Reading a minibinder interface, one mutant at a time

The starting design is a 94-residue helical minibinder set against a bacterial DUF1059 domain-containing protein. Every structure and binding outcome described here is computed, not measured.

Target sequence: MKQNELGLKNGKWLIANCGNYPSESNCKVVLMAPDNQREDLLDAVVDHAVKCHGHANNRELRNEISKMLETMIVS

Starting design: SLAARRKIARLYREVLAYIREAARMIRRALRFARTREGRRQARAHQREHRESAAKARRRFRRPGLTAREARDLHNHYILVFGRLIHLSKKILAQ

Backbone model:
Amino acid sequence: MKQNELGLKNGKWLIANCGNYPSESNCKVVLMAPDNQREDLLDAVVDHAVKCHGHANNRELRNEISKMLETMIVS
Amino acid sequence: SLAARRKIARLYREVLAYIREAARMIRRALRFARTREGRRQARAHQREHRESAAKARRRFRRPGLTAREARDLHNHYILVFGRLIHLSKKILAQ
């Protein structure tokens, strides 16, 4: 029942939680990655937003998603 | 066409509603933030809100705006103001 059941590495993680934002689908997708893979996470979240939420794939979108990332410490 | 104009109007009305809700939440954060840092953050969100709202209104009012462009603007500004609402709620929860 604890976070260790997911097998996540200890350390700093970045999280994008769609549930914090309104959407037509009431999306609850959570994407996360270790802090040292920030750009990989941004690519994945941008792709999700474009394909699933109909966003235009441009620099403005990536900039807004970058501001949405939250930090979590796994220990 | 008439259908396109109706869609653009609906999309703009939805963005305007988010602009108003973000403003309301930022004012609550300014009034009820428990820390100096929380109030500083709320003031920064208020500045971003003012700039973003002005820009959104200009872009939606552009002569010749297409329904496709309006959909793109709508998607973008729902995210912008949705984030400001979320951040203001976090300040209030501190």
């Amino acid at each position: 029942m604890k976070q260790n059941e997911l097998g996540l590495k200890n350390g700093k993680w970045l999280i994008a939680n769609c549930g914090n934002y309104p959407s037509e689908s009431n999306c609850k997708v959570v994407l996360m990655a270790p802090d040292n893979q920030r750009e990989d996470l941004l690519d994945a979240v941008v792709d999700h937003a474009v394909k699933c939420h109909g966003h235009a794939n441009n620099r403005e979108l990536r900039n807004e998603i970058s501001k949405m990332l939250e930090t979590m410490i796994v220990s | 066409s008439l259908a396109a104009r109706r869609k653009i109007a609906r999309l703009y009305r939805e963005v305007l509603a988010y602009i108003r809700e973000a403003a309301r939440m930022i004012r609550r954060a300014l009034r009820f933030a428990r820390t100096r840092e929380g109030r500083r953050q709320a003031r920064a969100h208020q500045r971003e809100h003012r700039e973003s709202a002005a820009k959104a209104r200009r872009r939606f009012r552009r002569p010749g705006l297409t329904a496709r462009e309006a959909r793109d603007l709508h998607n973008h500004y729902i995210l912008v103001f949705g984030r400001l609402i979320h951040l203001s709620k976090k300040i209030l929860a501190q």

The binder's third helix makes most of the contact. It runs from the target's Gly54 and His55 loop, along the helix bearing Glu60, Glu64, Lys67 and Met68, to Asn20 and Glu70. From the second helix, binder Glu48 forms a salt bridge with target Lys67, while binder Lys55 and Arg59 pair with target Glu60. From the first helix, binder Tyr18 rests on target Pro22.

All substitutions are in the binder. Each mutant is made from, and compared with, the current lead, which at first is the starting design.

1. In the third helix, Ile78 lies against the target's Pro22. Arg83 lies along the target's Tyr21, Lys67 and Met68 and forms a salt bridge with its Glu64. Which way does Ile78Val/Arg83Thr move binding? Result: downward, by prediction, so the lead stays. Val78 only grazes Pro22, Thr83 offers just a hydrogen bond to Glu64, and binder Asn75 slips off target His55. Both side chains are shorter, and either could be responsible.

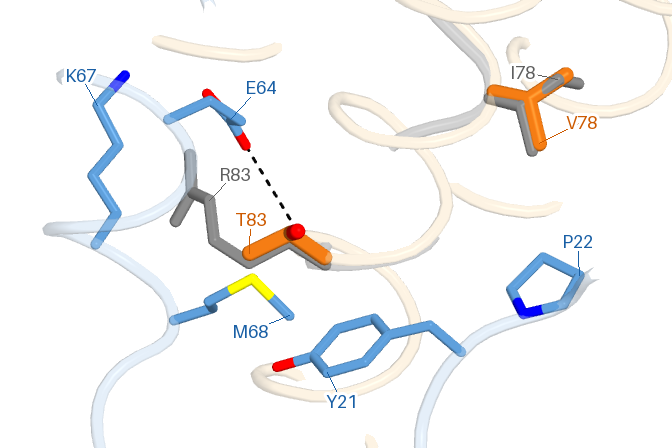
Ile78Val/Arg83Thr with target Tyr21, Pro22, Glu64, Lys67 and Met68; close-ups show old side chains in gray, new ones in orange and target residues in blue. In every panel, a dashed line is a polar contact in that particular model; the description keeps to bonds found in a majority of the models.

2. Binder Asn75 hydrogen-bonds to the backbone of target Gly54 and touches His55, while binder His76 rests on target Glu60. Is Asn75Tyr/His76Asn positive, negative or null for predicted affinity? Result: null, most likely, and the lead stays. Tyr75 covers Gly54 and His55 without the hydrogen bond, and Asn76 brushes the target's His55, Glu60 and Glu64. The new ring's contact may offset what is lost.

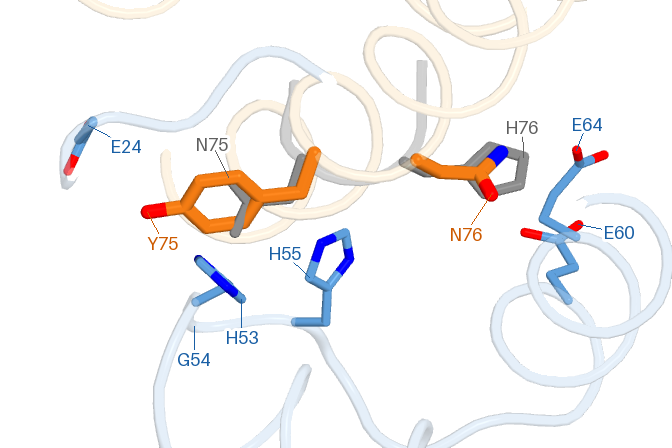
Asn75Tyr/His76Asn near target His53, Gly54, His55, Glu60 and Glu64.

3. Leu79, in the middle of the third helix, sits against the target's His55 and Glu64. Say we make Leu79Ala: gain, loss or no real change? Result: a predicted loss, and it is dropped. Alanine hardly reaches those residues or target Met68. Its methyl group probably leaves empty the space that leucine fills.

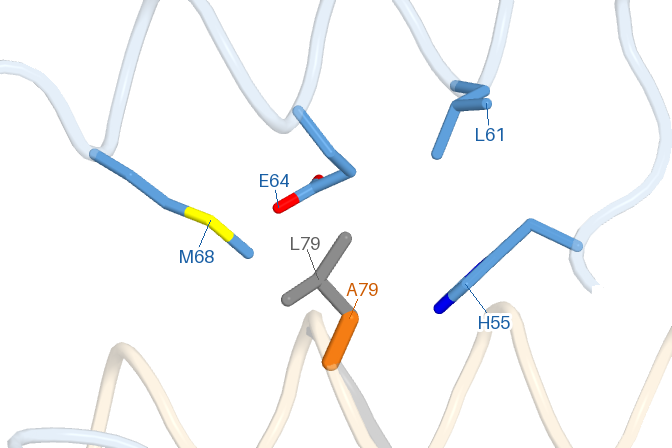
Leu79Ala with target His55, Leu61, Glu64 and Met68.

4. Binder Arg83 pairs with target Glu64 and lies along Tyr21, Met68 and the similarly charged Lys67. What does Arg83Asp mean for binding? Result: greatly reduced binding is predicted, so the lead is unchanged. The mutant finds no reliable placement on the target. Aspartate lacks arginine's reach and would put a negative charge near Glu64, which likely compounds the loss.

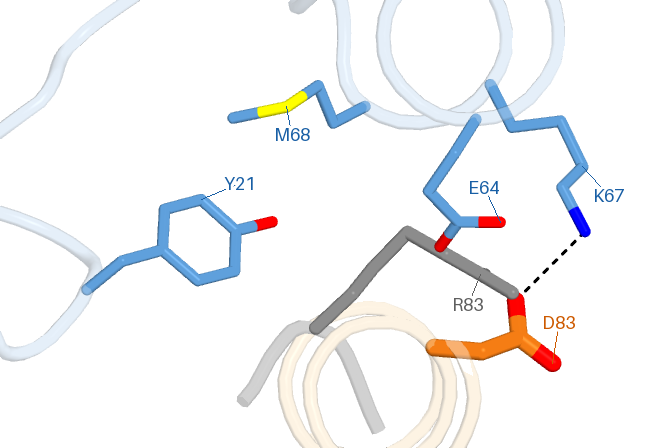
Arg83Asp with target Tyr21, Glu64, Lys67 and Met68.

5. Binder Tyr18 touches target Pro22. Binder His86, late in the third helix, touches target Asn20 and hydrogen-bonds to Glu70. What change is expected from Tyr18Asn/His86Phe? Result: none, and the lead stays. Asn18 makes no lasting contact, Phe86 lies against the target's Asn20, Tyr21 and Glu70, and binder Arg83 leaves Tyr21. Either the lost contacts matter little or the phenyl ring compensates.

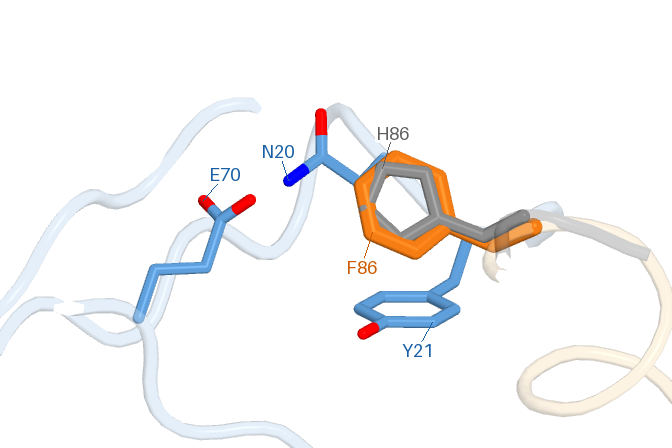
His86Phe with target Asn20, Tyr21 and Glu70.

6. Neither Arg34, in a binder loop, nor Arg71, early in the third helix, keeps contact with the target. Would Arg34Lys/Arg71His hold on more firmly? Result: yes, in the prediction, and this becomes the current lead. Lys34 stays clear and His71 just grazes target Gly54. Binder Asn75 gains a hydrogen bond to the backbone of target His53, while binder Arg83 leaves Tyr21. The helix may settle better against the target's loop, but neither substitution can be credited alone.

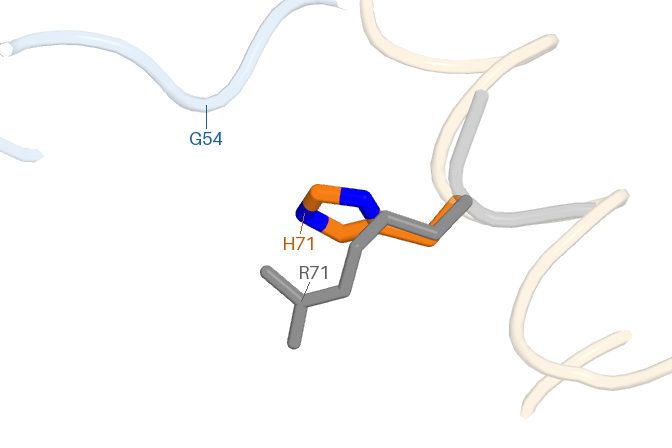
Arg71His beside target Gly54.

7. Binder Tyr18 rests on target Pro22, and Asp72, in the third helix, lightly touches the target's Gly54 and Ala56. In which direction does Tyr18Leu/Asp72Ser take binding? Result: sharply downward, as modelled, and both are discarded. No dependable binding arrangement emerges. Mutant 5 tolerates losing Tyr18, which casts some suspicion on Asp72Ser, but the light contacts do not explain so large a fall.

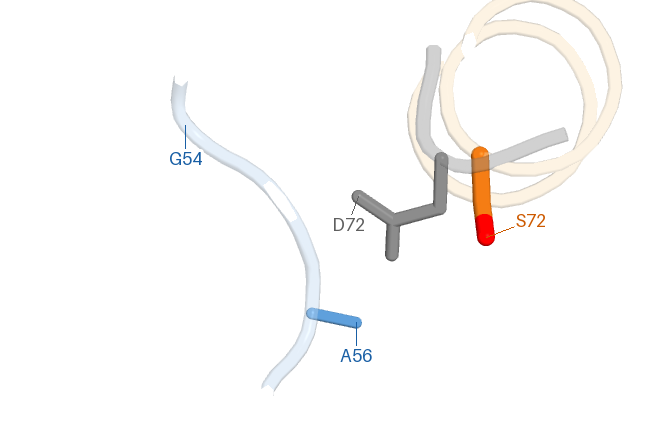
Asp72Ser, overlaid on the earlier design's pose, with target Gly54 and Ala56.

8. Ala17 in the first helix and His45 in the second make no lasting contact with the target, while binder Ile78 meets its Pro22. Would you rate Ala17Arg/His45Leu/Ile78Thr positive, negative or null for predicted affinity? Result: positive, most likely, and all three enter the current lead. Thr78 keeps the Pro22 contact, and Arg17 and Leu45 stay off the target. Binder Arg83 regains target Tyr21, while binder Lys55 loses its salt bridge to Glu60. These contacts do not reveal which substitution helps.

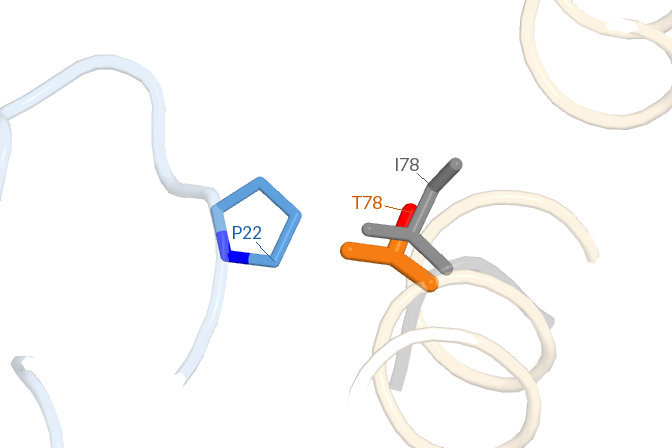
Ile78Thr against target Pro22.

9. In the current lead, His76 hydrogen-bonds to target Glu60, Arg83 pairs with target Glu64, and His86 hydrogen-bonds to target Asn20 and Glu70. Suppose we introduce His76Asn/Arg83Glu/His86Asn: gain, loss or no real change? Result: a large predicted loss, so the lead stands. The binder can no longer be placed with confidence. The charge reversal at 83 is the natural suspect, given Arg83Asp, though the other substitutions may contribute.

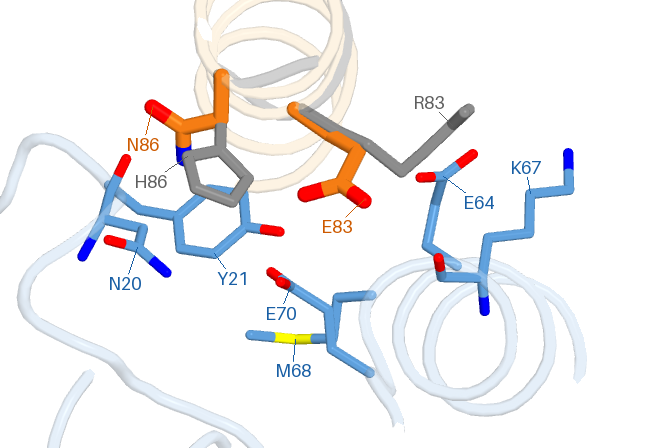
Arg83Glu/His86Asn, overlaid on the earlier design's pose, with target Asn20, Tyr21, Glu64, Lys67, Met68 and Glu70.

10. Binder Tyr18 meets target Pro22, Arg83 spans the target's Tyr21, Glu64 and Lys67, and His86 links its Asn20 and Glu70. How would you sum up Tyr18Lys/Arg83Gly/His86Tyr? Result: much weaker computed binding, and nothing is kept. Tyr86 preserves the hydrogen bonds and adds contact with Tyr21, but Lys18 is disengaged and Gly83 scarcely meets the target. The binder moves, losing His76's hydrogen bond to target Glu60 and Thr78's contact with Pro22. Glycine removes the salt bridge and tends to loosen helices, so it plausibly contributes.

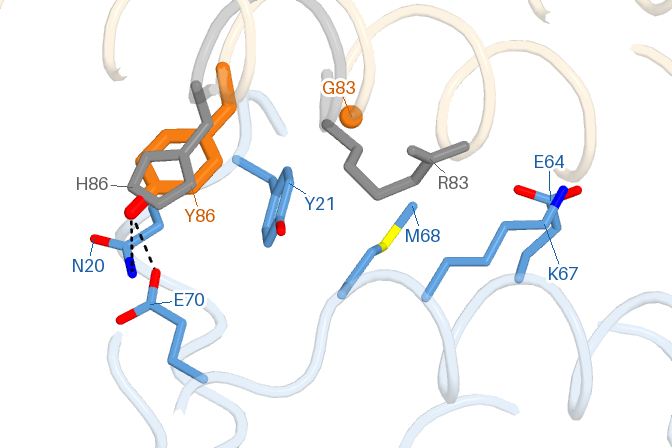
Arg83Gly/His86Tyr with target Asn20, Tyr21, Glu64, Lys67, Met68 and Glu70.

11. Glu48, in the second helix, now only brushes the target's Lys67. What word describes the expected effect of Glu48Val? Result: decline, and a steep one, so Glu48 stays. Val48 is out of contact and the binder repositions, bringing its Glu14 to the target's Ser23 and Glu24. Binder Arg59 loses target Glu60, and binder Asn75 loses its hydrogen bonds to the target's backbone. The faint original contact hardly explains this. Perhaps the negative charge helps orient the binder, or valine suits the helix poorly.

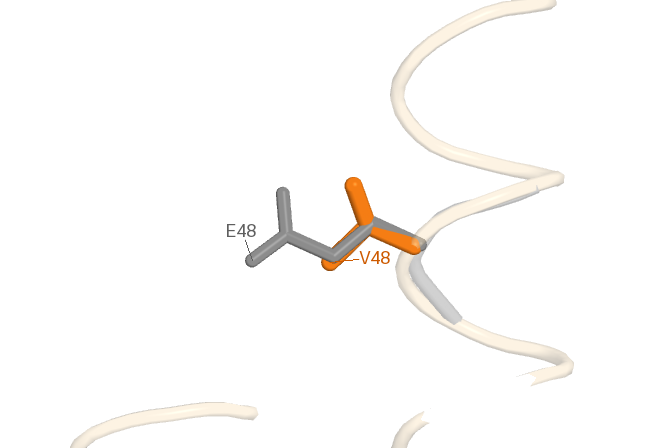
Glu48Val, with the old binder overlaid on the new pose and no target residue near enough to draw.

12. Binder His76 touches and hydrogen-bonds to target Glu60. Gly82, further along the same helix, skims the target's Asn20, Tyr21 and Pro22. Would His76Lys/Gly82Ser grip more firmly? Result: no, far less firmly by prediction, and the lead is retained. Lys76 forms a salt bridge with Glu60 and Ser82 meets Tyr21. However, binder Asn75, Thr78 and Arg83 lose target His53, Pro22 and Tyr21, respectively. Serine may crowd a spot where the helix needs to lie close, though the pair is not separated.

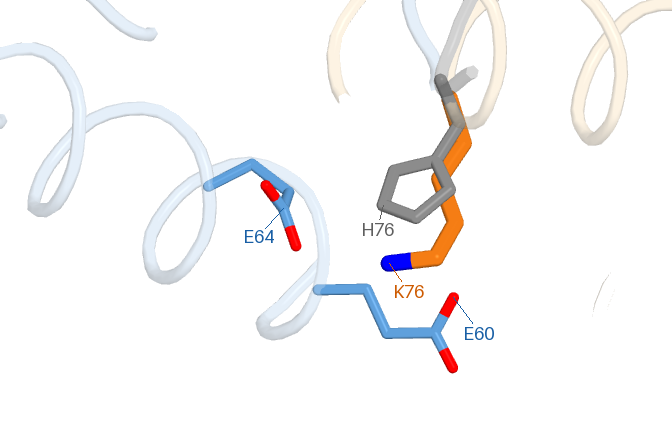
His76Lys with target Glu60 and Glu64.

13. Binder Glu48 grazes target Lys67, and binder Leu79 lies against target His55 and Glu64. Does binding go up, go down or hold level with Glu48Ile/Leu79Ile? Result: far down, in the model, and neither is kept. Ile48 is out of contact and Ile79 retains only Glu64. The binder sits differently, and its Asn75 loses the hydrogen bond to target His53. Removing Glu48 could suffice, as mutant 11 suggests, and isoleucine's branching near the backbone may also fit poorly at 79.

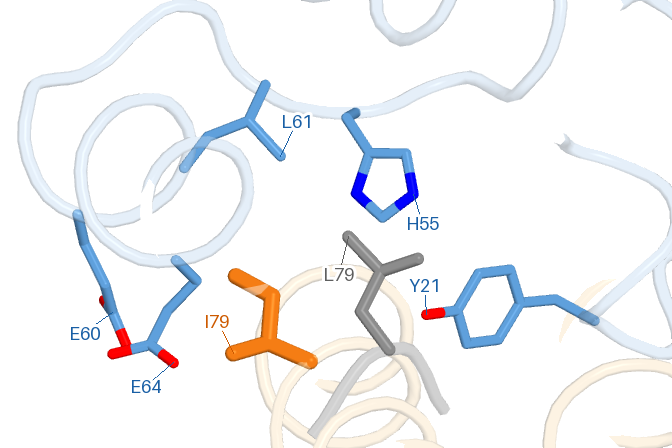
Leu79Ile with target Tyr21, His55, Glu60, Leu61 and Glu64.

14. Binder Glu48 lies near target Lys67, while binder Arg59 and Arg83 form salt bridges with target Glu60 and Glu64, respectively. Is Glu48Arg/Arg59Leu/Arg83Glu positive, negative or null for predicted affinity? Result: strongly negative, most likely, and the lead stays. Arg48 and Leu59 do not engage the target, and Glu83 faces the like charge of Glu64. The binder slides, making new contacts through its first helix with target Tyr21 and Glu24, while Asn75 and His76 lose contacts. Disrupted charge pairing is a likely cause.

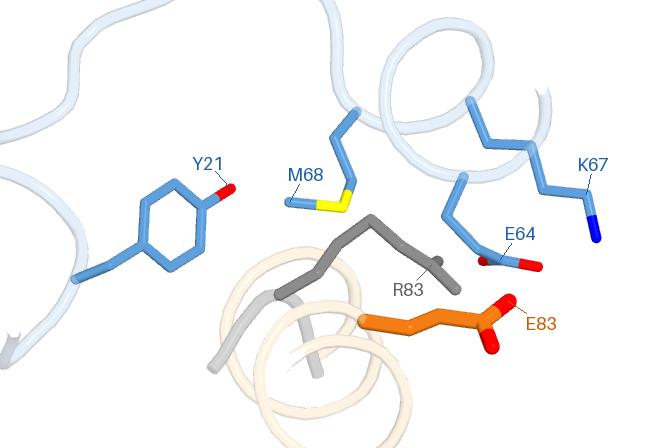
Arg83Glu with target Tyr21, Glu64, Lys67 and Met68.

15. Binder His76 rests on target Glu60 and hydrogen-bonds to it. Say we make His76Leu alone: gain, loss or no real change? Result: a predicted gain, and this becomes the current lead. Leu76 gives up the hydrogen bond but lies against both Glu60 and Glu64, and binder Asp72 settles onto target Ala56. Glutamate has a nonpolar stem beneath its charged tip, and leucine probably fits well across these stems.

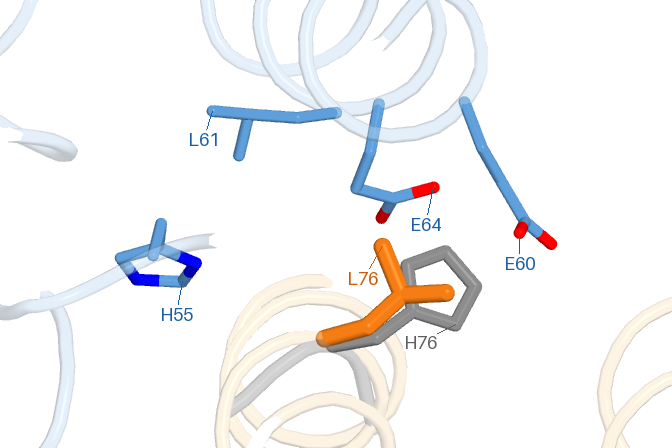
His76Leu with target His55, Glu60, Leu61 and Glu64.

16. Binder Arg83 lies along the target's Tyr21, Lys67 and Met68 and pairs with its Glu64. What is the consequence of Arg83Tyr? Result: reduced binding is predicted, so arginine stays. Tyr83 keeps Tyr21 and Met68 and hydrogen-bonds to target Glu70. Binder Lys55, Leu76 and Leu79 pick up target Glu60, Leu61 and Tyr21, respectively, while Thr78 loses Pro22. These additions apparently cannot replace the salt bridge to Glu64.

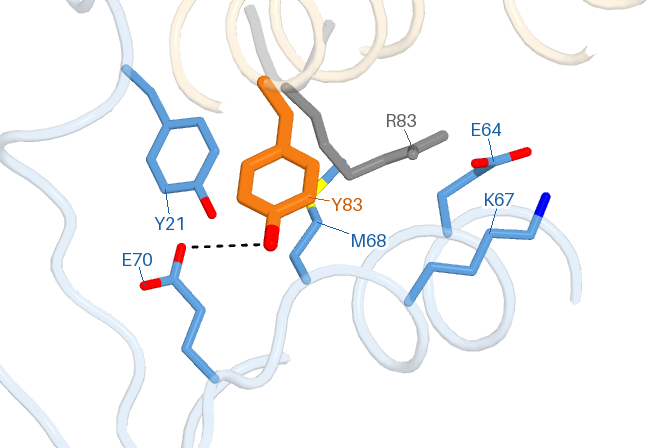
Arg83Tyr with target Tyr21, Glu64, Lys67, Met68 and Glu70.

The best design overall is mutant 15, which carries Ala17Arg/Arg34Lys/His45Leu/Arg71His/His76Leu/Ile78Thr. It is predicted to bind far better than the starting design, and its interface is modelled with confidence.

Final design: SLAARRKIARLYREVLRYIREAARMIRRALRFAKTREGRRQARALQREHRESAAKARRRFRRPGLTAREAHDLHNLYTLVFGRLIHLSKKILAQ

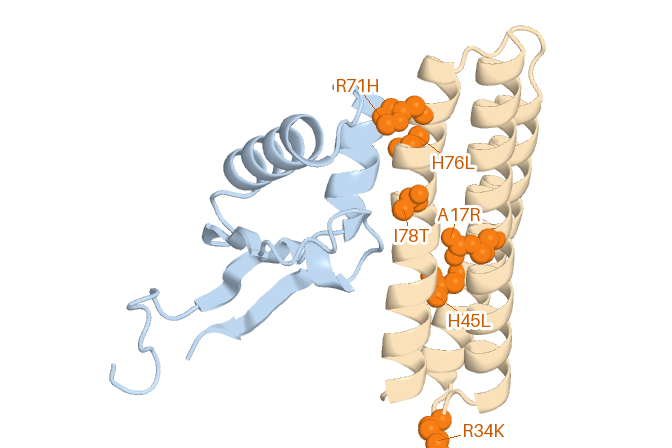
The whole final complex, with the target in pale blue, the binder in pale orange and side chains that differ from the start as orange spheres.

For this target, the predictions favor a helix that combines nonpolar contact with well-placed charges. The clearest preference is arginine at binder position 83, long enough to lie along the target's Tyr21 and Met68 and positive to pair with its Glu64. Leucine is favored at 76, across target Glu60 and Glu64, and at 79, against target His55 and Met68. Glutamate is favored at 48, where it pairs with target Lys67 in the final design.

Around this core, binder Asn75 hydrogen-bonds to the backbone of target His53 and Gly54, and binder Tyr18 and Thr78 meet target Pro22. Binder Arg59 pairs with target Glu60, and binder His86 and Lys90 engage target Glu70. The evidence for these is weaker, and aromatic rings at 75 and 86 appear tolerated in combined mutants.

The predictions argue against replacing Arg83, especially with an acid, against shrinking Leu79 and against removing Glu48. They also suggest caution at Asp72 and Gly82, although neither is changed alone. A new salt bridge or hydrogen bond does not guarantee better predicted binding, particularly when the rest of the helix loses contact.